# What Does This Protease Surface Ask of a Nanobody?

What are we trying to bind? The target is a predicted metal-dependent protease of the PAD1/JAB1 superfamily, from Bacteria, and the sequence may be only one domain of it. Enzymes of this superfamily typically use a bound zinc ion to cut their substrates.

Target sequence: MHIPIALRQEILTHLDACLPQEGCGLLGGKEDRCERFLAIPNELHSPNGFRMDAQAQLQAFLQMEDLGLDLLAFFHSHPRGPQVPSATDVAEFAYPGVVSLICVPDNKNWIVRGFDIRSDQVMEISLIWEK

And where does the binder sit? The site centres on a helix running from Ala54 to Glu65, whose Leu58, Phe61 and Leu62 offer a greasy surface. Around it lie a strand with Asp70 and Leu71, a loop from Ala94 to Val98, and charged loop residues Glu43 and Arg51.

The binder is a nanobody, a single antibody domain that reaches its target mainly through three loops, CDR1 to CDR3. Residues are numbered sequentially along each chain.

Starting nanobody: DVQLVESGGGLVHPGGSLRLSCAASGRTENIVAEGWFRQAPGKDREFVAAISWKGDSTYYADSVQGRFTISRDNDKNSVYLQMNSLKPEDTAVYYCAALHLVENDGSVELKLYWGRGTQVTVSS

Predicted structure:
């Protein structure tokens, strides 16, 4: 999956502003190339879980529809780790064909890993950061 | 697939009330969120109200807060918009929207479904 470096920075700025709570959102694009970041408020206001705001989800999907974009990924942060999907992530966000990005703060940087979650199977996906 | 059908639109005087209904049919158990949007002539479609699937969280645009109430009847697979204290600025086509989980050949996607719209006209 291809992600522009500028888009990566937008995601991380949003997630950093959410700390110490989990941040979340959506990535839209075409084929395997991400084009738009869509921040979604975490309704739980929690460092240990997230729930996407219903108004924000509807508006984000309207925006993707208007732009002719497909949903390519969900993203959320694990402020205290782990760098992999949690048991809850696997149970609740197993969306075959939609990438789950897990973002973890590490010193002054962020670690971003992508996963395809299928029926309790987790496979890491290659991320390509593009200028 | 899900189908959405709006009803309850019409002509009303300022200060009046209308109740819009959105009936969902098909695979309604996979709905994640539902809401109402509206579009006035020459304007973009704008958010009006949303409700979570469980009906435990409701959301409103600032322009309708305190005047409109969204509710859900799970037994009828229907969402309602009670519109009170209507103003000429509320004149628009009102669209029901549902965010739906769709399965395709071992993959899933989230898809936004729209009703055909119902006209609301607030006029002297």
């Amino acid at each position: 999956m291809h992600i522009p470096i500028a888009l990566r920075q937008e995601i991380l700025t949003h997630l950093d502003a959410c700390l110490p709570q989990e941040g979340c959102g959506l990535l839209g694009g075409k084929e395997d190339r991400c084009e738009r970041f869509l921040a979604i408020p975490n309704e739980l206001h929690s460092p240990n879980g997230f729930r996407m705001d219903a108004q924000a989800q509807l508006q984000a999907f309207l925006q993707m529809e208007d732009l002719g974009l497909d949903l390519l990924a969900f993203f959320h942060s694990h402020p205290r780790g782990p760098q992999v999907p949690s048991a809850t992530d696997v149970a609740e966000f197993a969306y075959p064909g939609v990438v789950s990005l897990i973002c973890v703060p590490d010193n002054k940087n962020w670690i971003v890993r992508g996963f395809d979650i299928r029926s309790d199977q987790v496979m890491e996906i290659s991320l390509i950061w593009e200028k | 697939d899900v189908q959405l059908v709006e009803s309850g639109g019409g002509l009303v005087h300022p200060g009046g009330s209308l109740r819009l209904s959105c009936a969902a049919s098909g695979r309604t158990e996979n709905i994640v969120a539902e809401g109402w949007f509206r579009q006035a002539p020459g304007k973009d479609r704008e958010f009006v109200a949303a409700i979570s699937w469980k009906g435990d969280s409701t959301y409103y645009a600032d322009s309708v807060q305190g005047r409109f109430t969204i509710s859900r009847d799970n037994d009828k697979n229907s969402v309602y918009l009670q519109m009170n204290s209507l103003k000429p600025e509320d004149t628009a086509v009102y669209y029901c929207a549902a965010l739906h989980l769709v399965e395709n050949d071992g993959s899933v996607e989230l898809k936004l479904y729209w009703g055909r719209g119902t006209q609301v006209t607030v006029s002297s």

How does it hold on? In the model, binder Ala33 (CDR1) and Ala50 (CDR2) lie against target Ala54. Tyr59 (CDR2) hydrogen-bonds to Glu43. In CDR3, Leu99, Leu110 and Leu112 all meet Phe61, while Leu101 and Val108 reach Tyr95. Framework residues Phe37, Phe47 and Trp114 add contacts along the helix.

Structures and outcomes alike are computed: no measurement has confirmed the direction of any binding change described here. Each variant is compared with the parent sequence, meaning the best design so far, which at first is the starting nanobody.

## 1. Gly35His + Ser107Val

How does combining Gly35His in CDR1 with Ser107Val in CDR3 change affinity for the target? It probably lowers it, and by a large margin, so the parent sequence stays. Gly35 only grazes target Leu58, and Ser107 lightly touches Pro96, Gly97 and Arg118. The model finds no reliable placement for the variant, so its new contacts can't be read. Perhaps the added bulk is hard to fit, but the pair doesn't tell us which mutation matters.

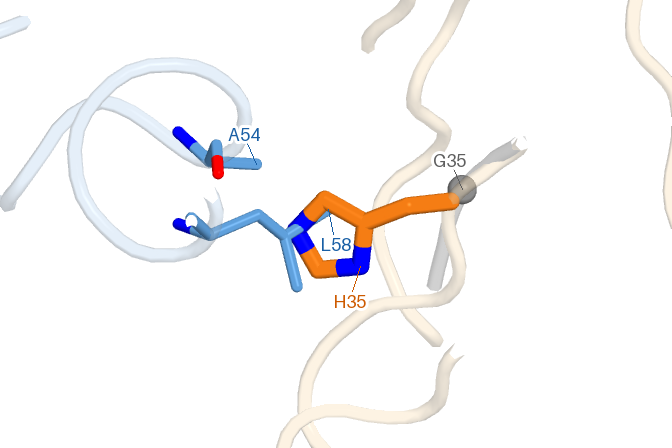
Close-up of Gly35His laid onto the earlier design's pose, with target Ala54 and Leu58; the old side chain is gray, the new one orange and the target blue. Here and below, any dashes link polar atoms that lie close in one sampled model; the text goes by what most predictions agree on, which may be fewer bonds.

## 2. Ala50Ser + Leu112Ile

I hope you don't mind my asking, but does joining Ala50Ser in CDR2 to Leu112Ile in CDR3 reduce how well the binder holds onto the target? Yes, the predicted hold is much weaker, and the parent sequence is kept. There, Ala50 rests on target Ala54 and Gln55, and Leu112 on Phe61 and Leu62. No trustworthy pose emerges for the variant. Both replacements are modest in size, and the contacts don't explain so large a drop or say which mutation causes it.

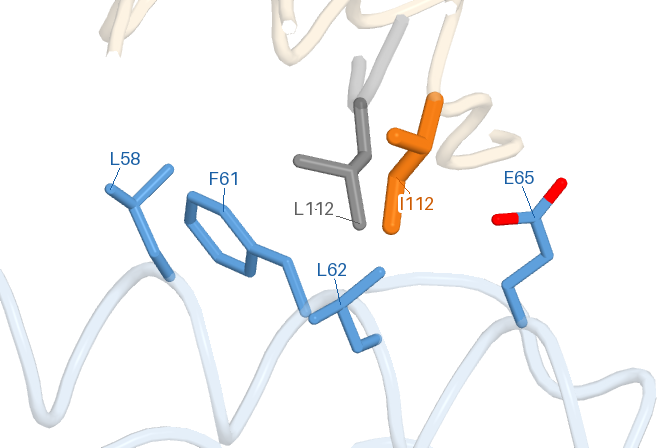
Close-up of Leu112Ile, with target Leu58, Phe61, Leu62 and Glu65 drawn.

## 3. Ala33Trp

Is binding to the target preserved in the Ala33Trp variant? No, it is predicted to be reduced, and the parent sequence remains. Ala33, in CDR1, sits against target Ala54 and Leu58. With Trp there, the model can't place the binder with confidence. This mutation stands alone, so the inference is simpler: a very large side chain probably doesn't fit where a tiny one did.

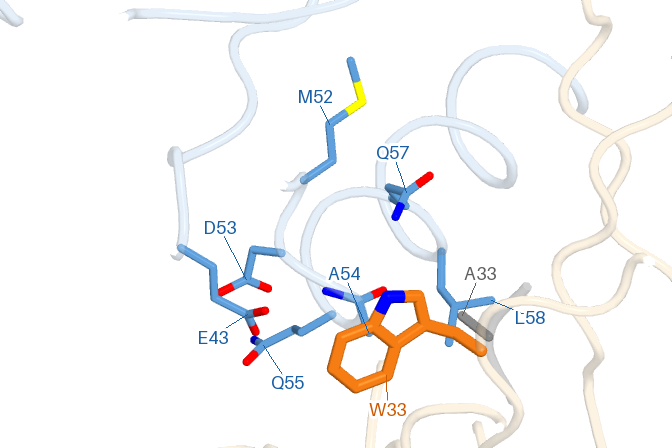
Close-up of Ala33Trp laid onto the earlier design's pose, with target Glu43, Met52, Asp53, Ala54, Gln55, Gln57 and Leu58 drawn.

## 4. Leu99Tyr + Gly106Trp

Might a variant with Leu99Tyr and Gly106Trp, both in CDR3, be expected to bind the target more poorly? Yes, far more poorly, so nothing is carried forward. In the parent sequence Leu99 meets target Gln57 and Phe61, while Gly106 makes only slight contact with Pro96 and Arg118. The variant's position is too uncertain to show what replaces these. Two bulky aromatic rings may be more than this loop can absorb, though their effects can't be separated.

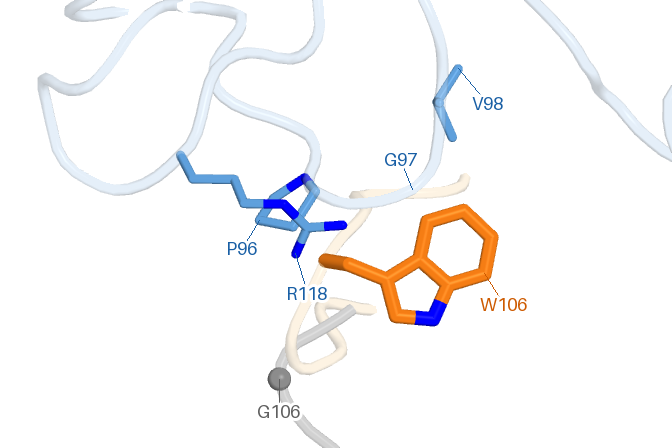
Close-up of Gly106Trp laid onto the earlier design's pose, with target Pro96, Gly97, Val98 and Arg118 drawn.

## 5. Leu101Ala + Gly106Arg

How does pairing Leu101Ala with Gly106Arg, again in CDR3, change affinity for the target? It probably lowers it greatly, and the parent sequence stands. Leu101 leans on target Tyr95; Gly106 brushes Pro96 and Arg118. The modelled complex is no longer well defined. One possible reason is that Arg106 brings a positive charge towards the target's own Arg118, but the loss of Leu101's bulk comes along with it.

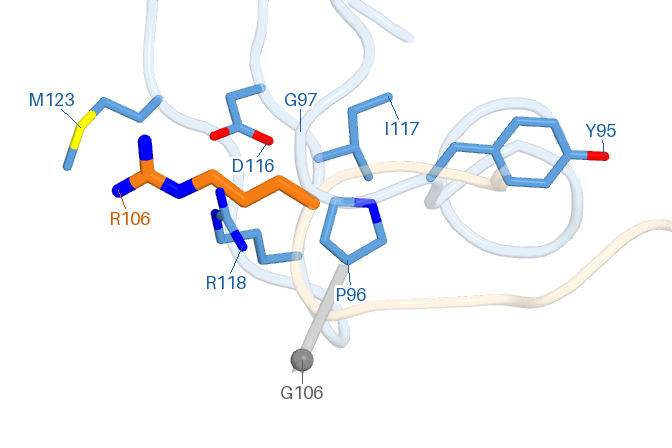
Close-up of Gly106Arg laid onto the earlier design's pose, with target Tyr95, Pro96, Gly97, Asp116, Ile117, Arg118 and Met123 drawn.

## 6. Val32Thr + Leu112Val

May I ask whether Val32Thr in CDR1, together with Leu112Val in CDR3, reduces how well the binder holds onto the target? Yes, the hold is predicted to be much reduced, and the parent sequence is unchanged. Val32 makes only a faint contact with target Gln57, whereas Leu112 lies on Phe61 and Leu62. The model offers no dependable view of the new contacts. Val is smaller than Leu and may fill this greasy spot less well, but Val32Thr could also contribute.

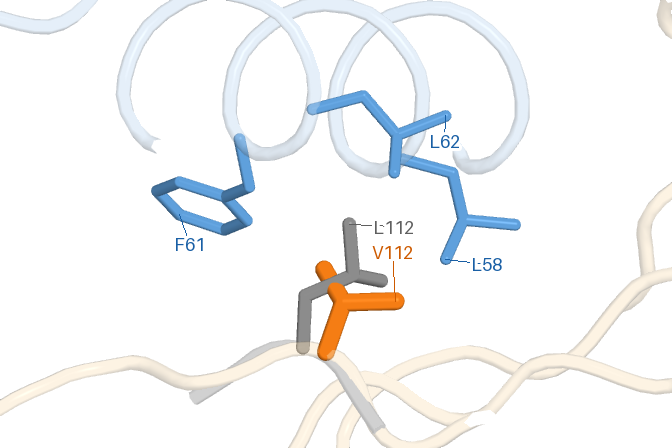
Close-up of Leu112Val, with target Leu58, Phe61 and Leu62 drawn.

## 7. Leu112Glu

Is binding to the target preserved in the Leu112Glu variant? No, it is predicted to be sharply reduced, and the parent sequence goes on as before. Here position 112 changes alone. Leu112 shares a hydrophobic contact with target Phe61 and Leu62, and the variant has no pose we can rely on. The likely reason is plain: a negative charge is poorly suited to greasy neighbours.

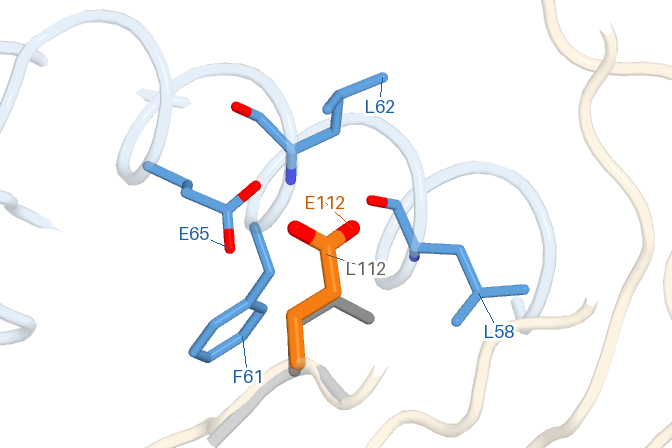
Close-up of Leu112Glu laid onto the earlier design's pose, with target Leu58, Phe61, Leu62 and Glu65 drawn.

## 8. Ala50Phe + Ile51Met

Might the variant carrying Ala50Phe and Ile51Met, neighbours in CDR2, be expected to bind the target more poorly? Yes, much more poorly, and the parent sequence is retained. Ala50 touches target Ala54 and Gln55; Ile51 has only marginal contact with Ala54. The new arrangement can't be modelled confidently. Phe is far larger than Ala and may crowd the helix, although Ile51Met can't be cleared of blame.

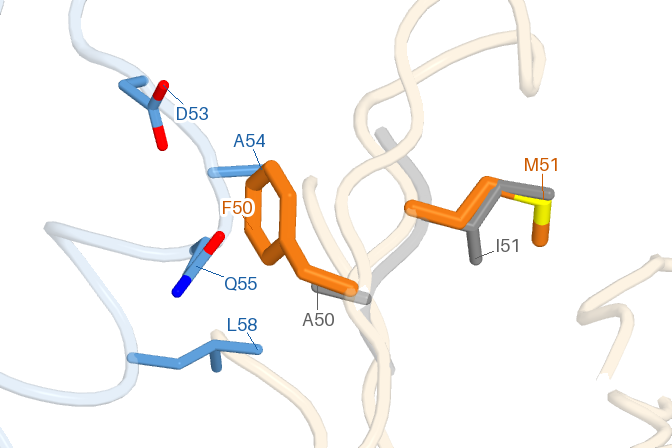
Close-up of Ala50Phe and Ile51Met laid onto the earlier design's pose, with target Asp53, Ala54, Gln55 and Leu58 drawn.

## 9. Gly35Val + Ser57Pro

How do Gly35Val in CDR1 and Ser57Pro in CDR2 together change affinity for the target? They probably lower it by a wide margin, and the parent sequence holds its place. Both original residues sit at the edge of things: Gly35 lightly touches target Leu58, and Ser57 lightly touches Glu43. Such small contacts don't explain so large a loss. Since the variant has no secure pose, we can't assign the loss to either mutation.

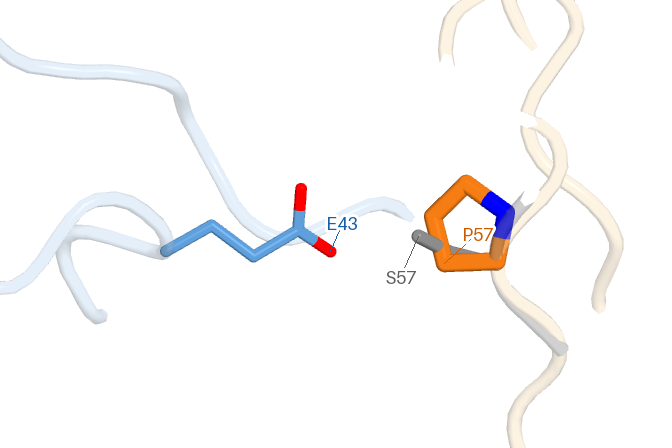
Close-up of Ser57Pro laid onto the earlier design's pose, with target Glu43 drawn.

## 10. Leu110Trp

I hope the question isn't unwelcome, but does Leu110Trp in CDR3 reduce how well the binder holds onto the target? No, the hold is predicted to become firmer, and this variant becomes the new parent sequence. Leu110 contacts target Phe61 and Phe74. Trp110 keeps Phe61 and exchanges Phe74 for Leu71. A broad aromatic side chain probably suits this hydrophobic patch, and no second mutation shares the credit.

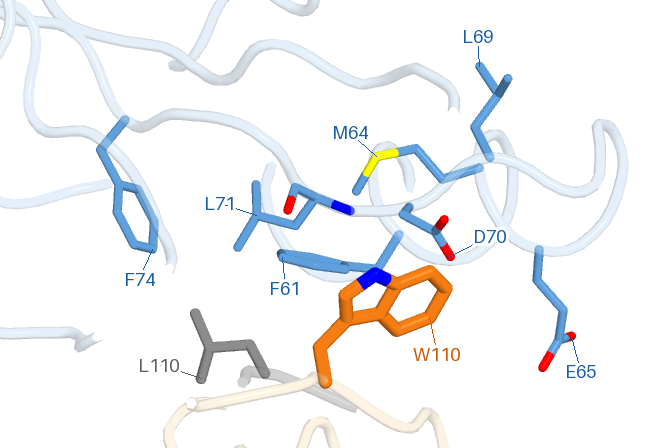
Close-up of Leu110Trp, with target Phe61, Met64, Glu65, Leu69, Asp70, Leu71 and Phe74 drawn.

## 11. Leu99Ile + Val108Ile

Is binding to the target preserved when Leu99Ile and Val108Ile enter CDR3 together? It is predicted to be preserved and improved, so both mutations join the parent sequence. Leu99 touches target Phe61; Ile99 touches Gln57, Leu58 and Phe61. Position 108 moves the other way, giving up its contact with Tyr95 and its backbone pairing with Pro96 for a glancing touch on Pro96.

What else shifts? Trp110 now contacts Pro96 and hydrogen-bonds to its backbone, and Val32 reaches Tyr95, while a hydrogen bond from Gly106's backbone to Arg118 disappears. The gains may outweigh the losses, but the two mutations can't be credited separately.

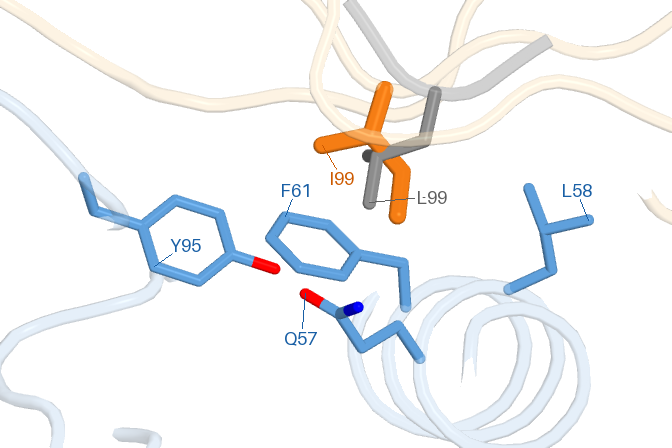
Close-up of Leu99Ile, with target Gln57, Leu58, Phe61 and Tyr95 drawn.

## 12. Val32Gln + Trp110Tyr

Might the variant with Val32Gln in CDR1 and Trp110Tyr in CDR3 be expected to bind the target more poorly? No; predicted binding is about the same, and the parent sequence is left as it is. Gln32 still rests on target Tyr95. Tyr110 keeps the contacts of Trp110 with Phe61, Leu71, Tyr95, Pro96 and Val98, and the hydrogen bond to Pro96's backbone. Tyr is also aromatic and polar enough to hydrogen-bond, which probably helps it stand in for Trp.

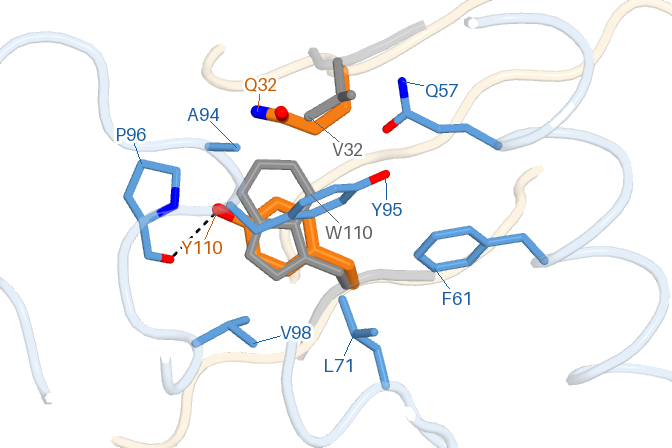
Close-up of Trp110Tyr and Val32Gln, with target Gln57, Phe61, Leu71, Ala94, Tyr95, Pro96 and Val98 drawn.

## 13. Tyr59Phe

How does Tyr59Phe in CDR2 change affinity for the target? It probably leaves it about unchanged, and the parent sequence keeps its Tyr. Tyr59 hydrogen-bonds to target Glu43 and lies against Asp53, Ala54 and Gln55. Phe59 loses the hydrogen bond, having no hydroxyl group, but retains the other three contacts. The inference is that those contacts matter more here than the bond to Glu43.

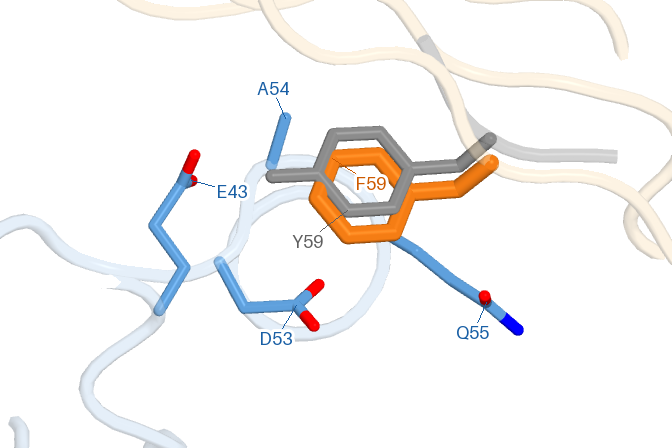
Close-up of Tyr59Phe, with target Glu43, Asp53, Ala54 and Gln55 drawn.

## 14. His100Gly + Leu101Ser

If I may ask, does placing His100Gly beside Leu101Ser in CDR3 reduce how well the binder holds onto the target? No, the hold is predicted to be firmer, and the pair enters the parent sequence. Yet neither position has a steady target contact before or after; Leu101 has already lost its early place on Tyr95. The one listed change is a loss, the salt bridge between binder Lys111 and target Asp70. The contacts don't explain the gain, and the mutations can't be told apart.

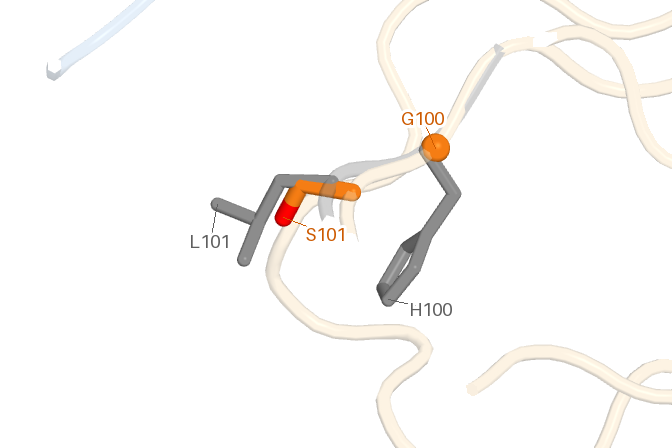
Close-up of His100Gly and Leu101Ser, where no target residue is close enough to be drawn.

## 15. Ala50Met + Ser57Arg

Is binding to the target preserved in the variant with Ala50Met and Ser57Arg, both in CDR2? No, it is predicted to be greatly reduced, so the parent sequence stays. Met50 does gain target Ala54 and Leu58 in place of Gln55, and Phe47, Ile108 and Trp110 each pick up a contact. But Ala33 loses Ala54 and Leu58, and binder Asp56 loses its salt bridge with target Arg51. Arg57 now sits near Arg51, and this clash of positive charges probably hurts, though Ala50Met may share the cost.

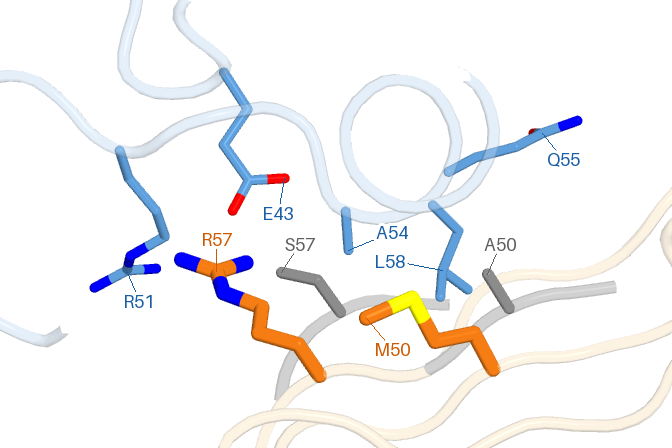
Close-up of Ala50Met and Ser57Arg, with target Glu43, Arg51, Ala54, Gln55 and Leu58 drawn.

## 16. Val32Lys

Might the Val32Lys variant be expected to bind the target more poorly? No; binding should be similar, and the parent sequence is not replaced. Val32, in CDR1, rests on target Tyr95. Lys32 keeps that contact and adds a hydrogen bond to the backbone of Ala94, while Ala50 gains contact with Ala54. These extra contacts bring no predicted gain, perhaps because a flexible, charged side chain pays a price for settling down.

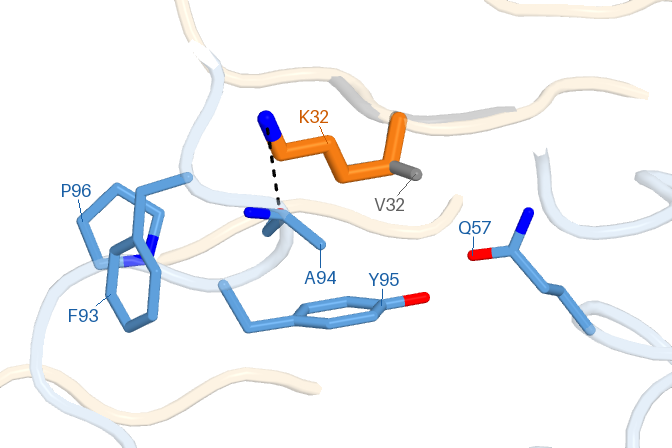
Close-up of Val32Lys, with target Gln57, Phe93, Ala94, Tyr95 and Pro96 drawn.

## Where does this leave us?

The best design is the parent sequence formed by His100Gly + Leu101Ser. It also carries Leu110Trp, Leu99Ile and Val108Ile, and is predicted to bind far better than the starting nanobody, through a confidently modelled interface.

Final nanobody: DVQLVESGGGLVHPGGSLRLSCAASGRTENIVAEGWFRQAPGKDREFVAAISWKGDSTYYADSVQGRFTISRDNDKNSVYLQMNSLKPEDTAVYYCAAIGSVENDGSIEWKLYWGRGTQVTVSS

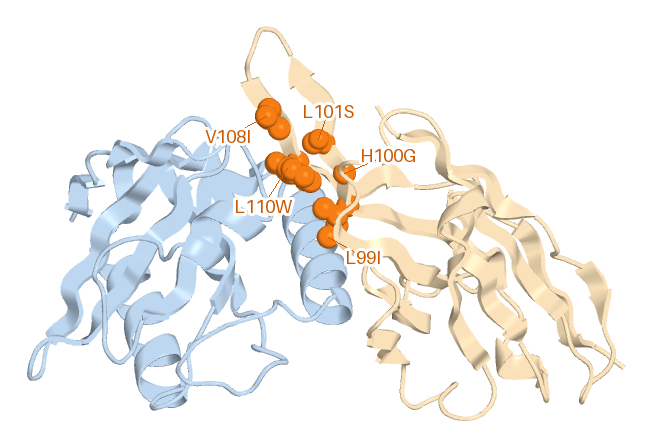
The whole final complex, with the target pale blue, the binder pale orange and the side chains that differ from the start shown as orange spheres.

## What does this target want from a binder?

Which positions carry the interface? The predictions favor a hydrophobic core in CDR3. Leu112 faces Phe61 and Leu62, and every replacement tried there does badly; Glu does so alone, while Ile and Val had partners. Position 110 favors a large aromatic residue spanning Phe61, Leu71 and the Tyr95 to Val98 loop: Trp improves on Leu, and Tyr appears comparable. Ile99 fits the favored design, though its benefit was never isolated from Val108Ile.

What should sit against Ala54? Small residues, it seems. Ala33Trp fails alone, and Ala50 fares poorly when changed to Ser, Phe or Met, always with a partner. At position 59, an aromatic ring appears to matter more than the hydrogen bond to Glu43. Position 32 looks tolerant, since Gln and Lys both keep the contact with Tyr95.

And what should be avoided? The predictions disfavor charge at position 112 and, more tentatively, positive charge near Arg51, where Asp56 is a better match. Bulk at Gly35 or Gly106 also looks risky, though neither was tested alone. Phe37, Phe47 and Trp114 contact the helix throughout the final model, but they were never varied, so their importance remains an open question.